User: How can a binder cover exposed, greasy side chains while also satisfying the charges and backbone groups around them? That is the problem at this site on a DUF2141 domain-containing protein from Flavobacteriia.

Target: MKALPLLLLTCLLSLSAAAQHSLTVTFSGLESRKGDVLFSLRDENGEPVKEIIVPIPNSGVVKYTVSNLPSGTYTAACFHDENQNKELDKGMFGIPTEIYGFSNNARGTMGPPDLEDQRFTIAGDVTMDIRLE

Starting minibinder: SQEELEAELLVREEALVAENNALFDELLAKVDDRPKRRELRQIRRFLNGFIKVGMKAAGESGDPDAVVAQTLEGYDEMMAEVREWVDELLQ

Co-folded model of the target and the binder:
Amino acid sequence: MKALPLLLLTCLLSLSAAAQHSLTVTFSGLESRKGDVLFSLRDENGEPVKEIIVPIPNSGVVKYTVSNLPSGTYTAACFHDENQNKELDKGMFGIPTEIYGFSNNARGTMGPPDLEDQRFTIAGDVTMDIRLE
Amino acid sequence: SQEELEAELLVREEALVAENNALFDELLAKVDDRPKRRELRQIRRFLNGFIKVGMKAAGESGDPDAVVAQTLEGYDEMMAEVREWVDELLQ
């Protein structure tokens, strides 16, 4: 007589476990192992979702996995914070002096790429490479 | 015609980008410091972008020659600052 209530509970738990995904990013193009990669995962409008300081291991392979992401449209940006001041350092003409990158390896002509060029869809687990330059 | 203008501006853009790249090759040959070399590469990319934006604007303008001249003036001003900065690095 208790088999049906247990089956219903199992089905309810199964329903609640759907639609959570992971994003794994490999960061490439680093010119040194000093400092960290500062990684900003953002929503489709460029608003922050998660901001992560990714340490650079001795192997030089820089990778990070963000878990528990709902399906949706996201953007991502990162830079190599060599001096660990947690800011994108800028020099002449307001140009970043640290290397940086965006999802889809998007680049702007004279500044950041348009949000449309950065947008990617999470509808399952996603892996990507972001090249910093 | 508009097509002829855009074709001419594209040729001009390619020539200016090649010249910019050659100028930065000369500057990079003088500078050994890796962070300063990285900064020079970033400036090179920015100036290539400035040229491209300027030529696109010229093609959409009622006075393409004036927009091209303004672009070259801005480029020359920025490039003068870059050369001064490199000269200071070499002192």

Model: The structures and binding changes discussed here are all calculated, and only experiments could confirm them. Each candidate is compared with the current lead, the best design so far.

User: What do F50I and V53M do together on the binder's second helix?

Model: They are predicted to weaken binding. Both positions still touch the target's Met110, but Met53 lacks valine's contact with target Thr109. Either that loss or the missing aromatic ring could matter.

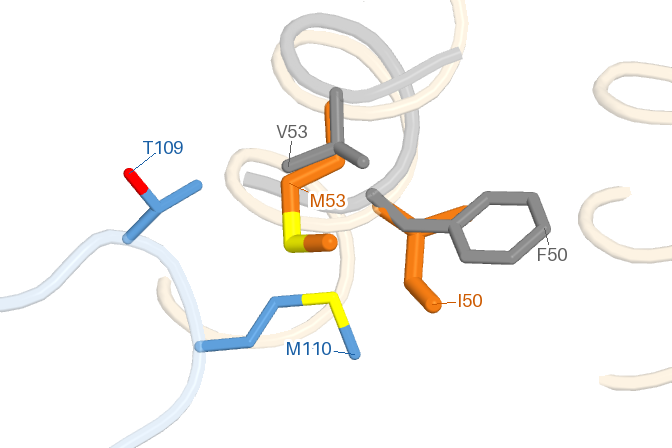
F50I and V53M beside target Thr109 and Met110, with old side chains gray, new ones orange and target residues blue. The close-ups each come from a single predicted structure, whose polar contacts are dashed; the discussion ignores those that don't recur across predictions.

User: And Q42H, on the same helix?

Model: Predicted affinity increases, making this the current lead. Histidine keeps glutamine's hydrogen bond to the target's Glu133 backbone, adds one to the Pro96 backbone, and rests against Tyr100 and Glu133. A polar ring seems to suit a spot offering both hydrogen bonds and packing.

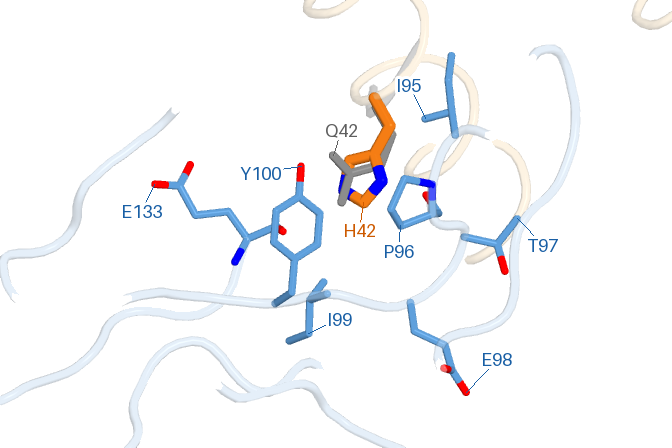
Q42H among target Pro96, Tyr100 and Glu133.

User: What about R38L, a turn earlier?

Model: The swap is predicted to be neutral and is not kept. Leucine lies against target Thr97 and Ile99, giving up arginine's salt bridges to Glu31 and Glu82 and its bond to the Thr97 backbone. The binder's Arg34 picks up both glutamates, which may compensate.

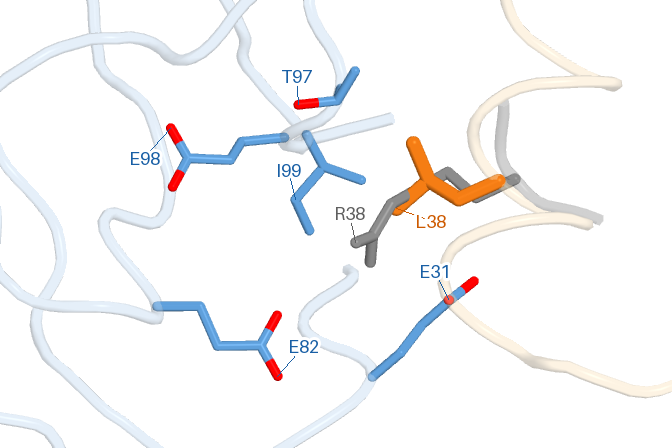
R38L near target Glu31, Glu82, Thr97 and Ile99.

User: How does E39W on helix 2 fare with E81R on helix 3?

Model: This candidate is predicted to bind far more weakly. Glu39 touches only the target's Thr97, whereas tryptophan also reaches Gly91, Met92, Ile95 and Pro96. Position 81 stays against target Phe93. The broader contact does not explain the loss, and neither swap can be blamed alone.

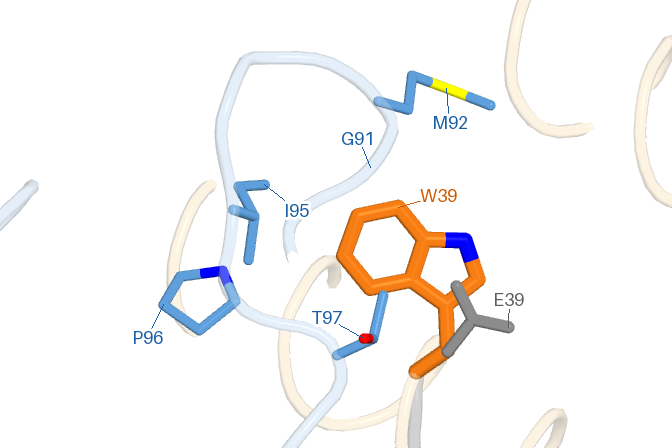
E39W beside target Gly91, Met92, Ile95, Pro96 and Thr97.

User: Does R34L on helix 2 matter?

Model: Predicted affinity is essentially unchanged, so arginine stays. In this setting, either side chain only grazes the target's Glu31, leaving little to lose.

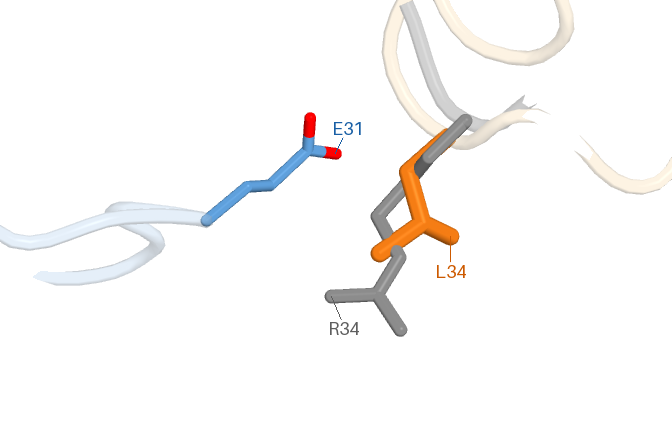
R34L near target Glu31.

User: What if E39R is paired with I43F, a turn along?

Model: Predicted affinity decreases sharply. Arg39 keeps the contact with target Thr97 and bonds to the backbone of Ile95 and Pro96. Phe43, like isoleucine, meets target Met92, Phe93 and Ile95. Larger side chains might crowd this strand, but the contacts show no clear cause.

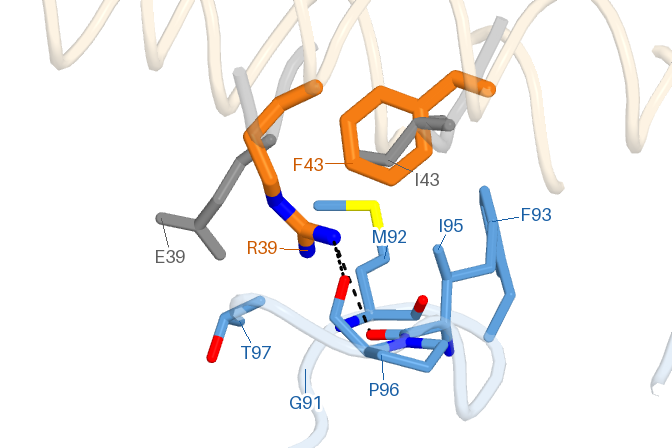
E39R and I43F beside target Met92, Phe93, Ile95, Pro96 and Thr97.

User: And E81W alone?

Model: It is predicted to be deleterious. Tryptophan leans on the target's Phe93 just as glutamate does, gaining no new partner. Why it fares worse is unclear.

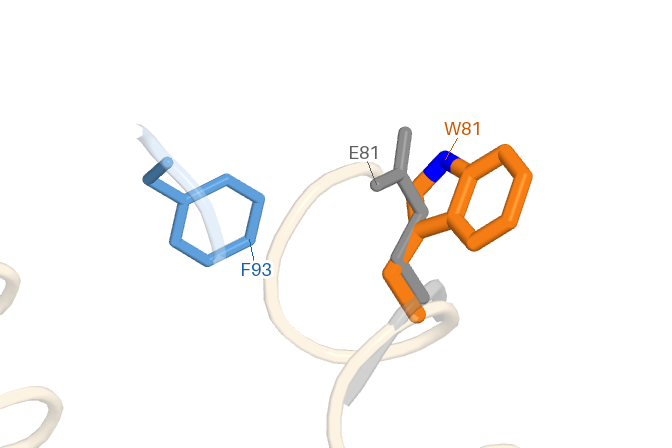
E81W beside target Phe93.

User: What does M78S do on helix 3?

Model: Binding is predicted to weaken. Serine still reaches the target's Phe93, but a short, polar side chain probably covers that ring less well than methionine. Closer contact between binder Arg34 and target Glu31 apparently cannot make up for it.

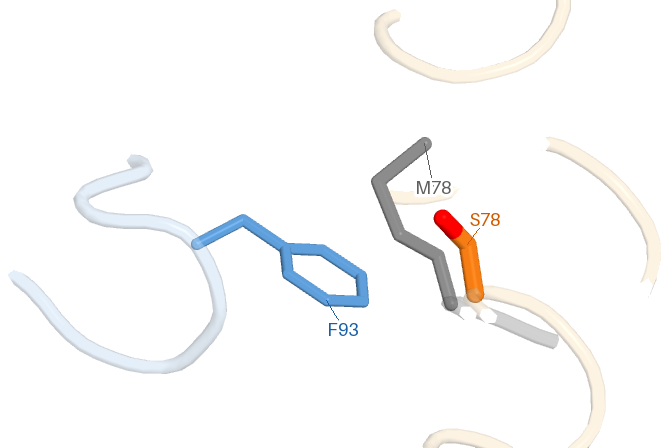
M78S next to target Phe93.

User: How about F46L on helix 2?

Model: This candidate is predicted to bind more weakly, although binder Glu39 gains a bond to the target's Met92 backbone. Leucine retains the same target neighbours, Phe93, Ile95 and Met110, so phenylalanine's broad ring may simply fill the space between them better.

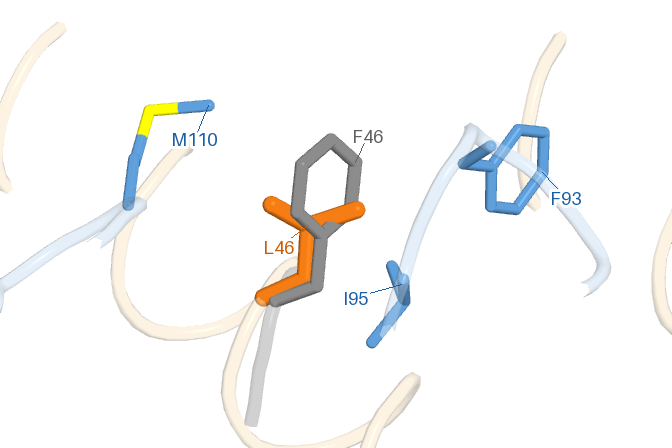
F46L among target Phe93, Ile95 and Met110.

User: What happens with P35K and E39H, both on helix 2?

Model: The pair is predicted to strengthen binding and joins Q42H in the current lead. His39 keeps the contact with target Thr97, adds Gly91, Met92 and Ile95, and hydrogen-bonds to the Met92 backbone. Lys35 brushes target Glu82, whereas proline has no steady partner, and binder Arg34 gains salt bridges to target Glu31 and Glu82. The credit cannot be divided between the swaps.

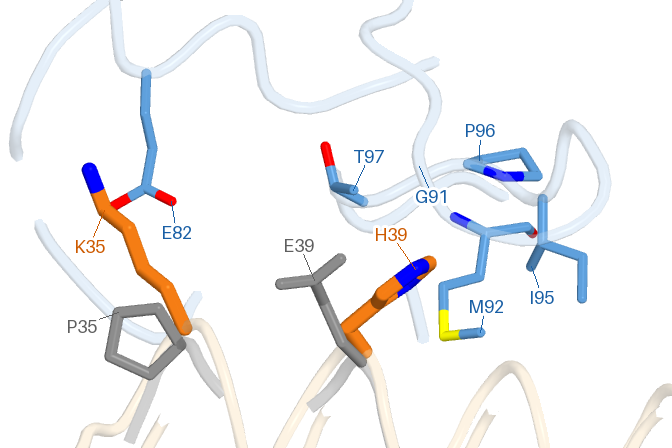
P35K and E39H near target Glu82, Gly91, Met92, Ile95 and Thr97.

User: What about R38L now, with W85F on helix 3?

Model: Together they are predicted to be neutral, and the current lead stands. Leu38 trades arginine's polar links for packing against target Glu98 and Ile99, while binder Lys35 takes over target Glu82 and the Thr97 backbone. Phe85, like tryptophan, touches target Met92. However, binder Arg45 loses its salt bridge to target Glu133 and binder Val82 leaves Met92, perhaps cancelling any gain.

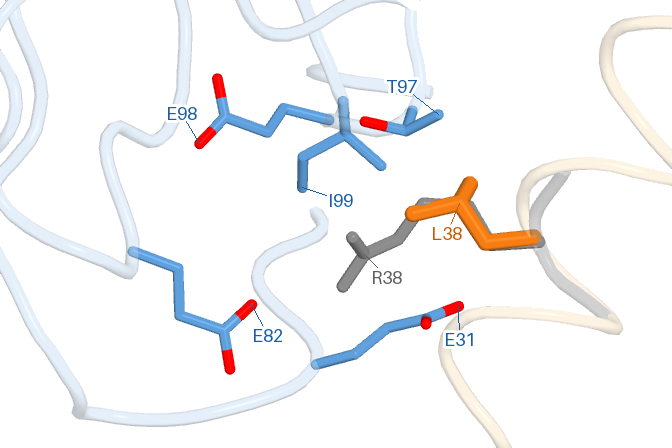
R38L beside target Glu82, Thr97, Glu98 and Ile99.

User: And I43L by itself?

Model: Predicted affinity holds steady, so the swap is not adopted. The two isomers offer similar hydrophobic bulk to the target's Met92, Phe93 and Ile95.

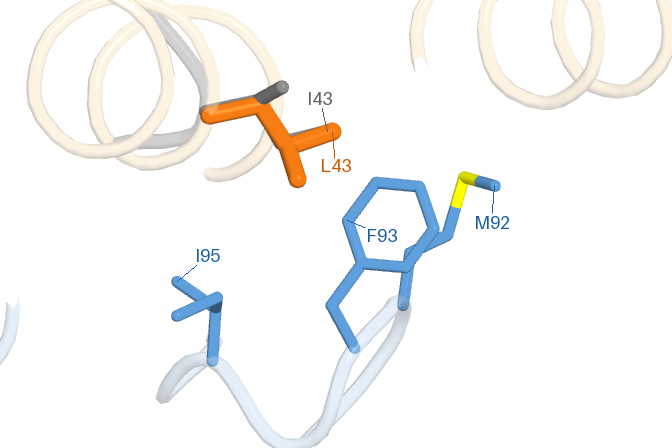
I43L against target Met92, Phe93 and Ile95.

User: What does E8A do on helix 1?

Model: It is predicted to be neutral and is set aside. Neither side chain makes lasting contact with the target.

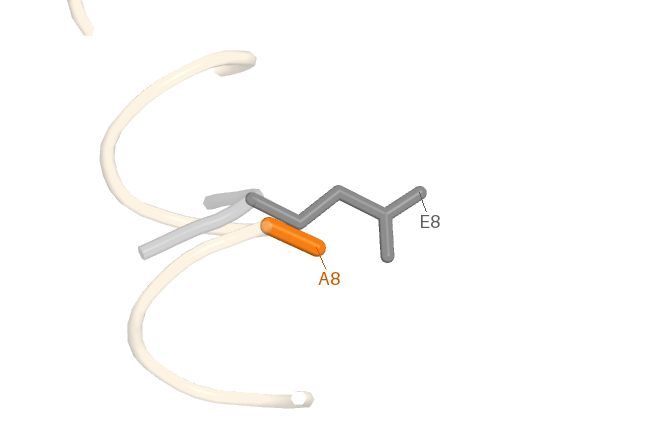
E8A, with no target residue close enough to draw.

User: Suppose R38L and I43L are combined?

Model: This candidate is predicted to bind more tightly and becomes the current lead. Leu38 again settles against target Glu98 and Ile99, with binder Lys35 replacing arginine's links to target Glu82 and Thr97. Leu43 keeps isoleucine's partners, and binder His42 now also presses on target Pro96. Each swap alone looks neutral, though R38L alone is assessed before Lys35 and His39 arrive, so the benefit seems to depend on the combination.

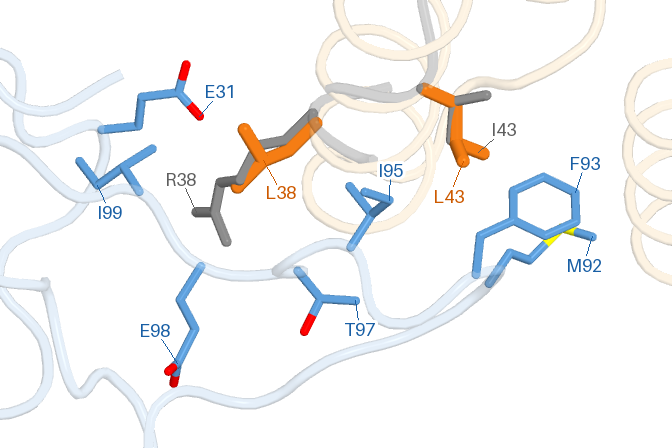
R38L and I43L near target Met92, Phe93, Ile95, Glu98 and Ile99.

User: How do R34Q and M78D fare?

Model: Predicted affinity decreases. Gln34 loses arginine's salt bridges to target Glu31 and Glu82, while Asp78 puts a charge against target Phe93 in place of a greasy methionine. Both are plausible costs, and Arg34 may matter more with the binder's Arg38 gone.

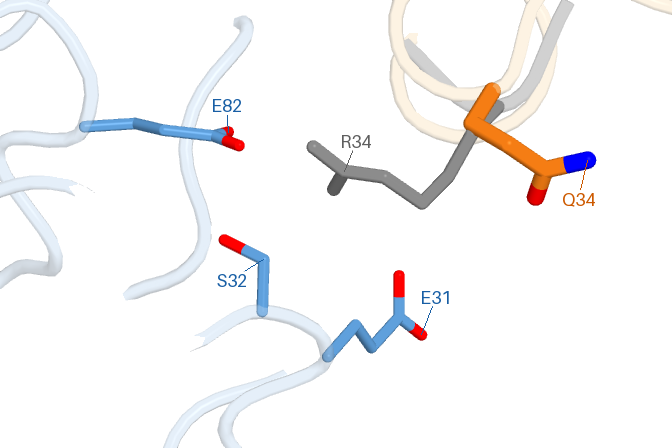
R34Q near target Glu31, Ser32 and Glu82.

User: And M78W with V82D, both on helix 3?

Model: They are predicted to be strongly deleterious. Trp78 still meets target Phe93, but Asp82 abandons valine's packing against target Met92 and Phe93, probably because a carboxylate prefers water. Binder Arg34, Lys35 and His39 also lose links to target Glu31, Thr97 and Gly91, respectively, suggesting that the pair disturbs the wider interface.

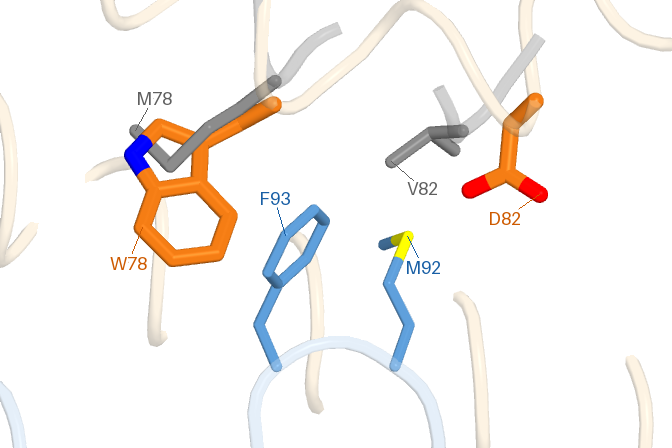
M78W and V82D beside target Met92 and Phe93.

User: What about M78V?

Model: It is predicted to weaken binding. Valine still touches target Phe93, but binder Phe46 and Val82 lose that ring, and binder Leu43 loses target Ile95. Hydrophobicity alone seems insufficient here; methionine's length and flexibility may support the surrounding cluster.

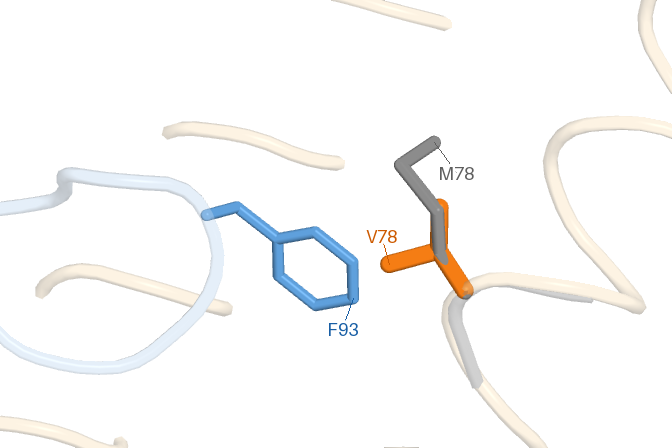
M78V next to target Phe93.

User: Which design comes out best overall?

Model: The one carrying P35K, R38L, E39H, Q42H and I43L. It is predicted to bind far more tightly than the start, with a confidently modelled interface.

Its sequence: SQEELEAELLVREEALVAENNALFDELLAKVDDRKKRLHLRHLRRFLNGFIKVGMKAAGESGDPDAVVAQTLEGYDEMMAEVREWVDELLQ

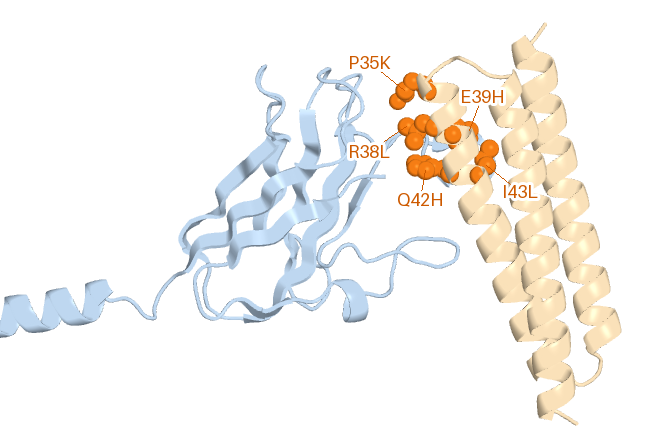
The whole final complex, with the target pale blue, the binder pale orange and the changed side chains as orange spheres.

User: So what does this target want from a binder?

Model: The predictions favor a fitted hydrophobic cover for the target's Met92, Phe93, Ile95 and Met110. On the binder, that means an aliphatic residue at 43, an aromatic ring at 46 and methionine at 78, supported by Phe50, Val53, Val82 and Trp85.

Beside that patch, they favor histidines at binder positions 39 and 42, which both pack and hydrogen-bond to the target's backbone, although only the benefit of His42 is isolated. The target's Glu31, Glu82 and Glu133 are met by the binder's positive Arg34, Lys35, Arg41 and Arg45, which appears to free position 38 for leucine.

They argue against short or charged residues at binder position 78, leucine at 46 and tryptophan at 81. Paired swaps also cast doubt on aspartate at 82, phenylalanine at 43, and tryptophan or arginine at 39, even where those add contacts.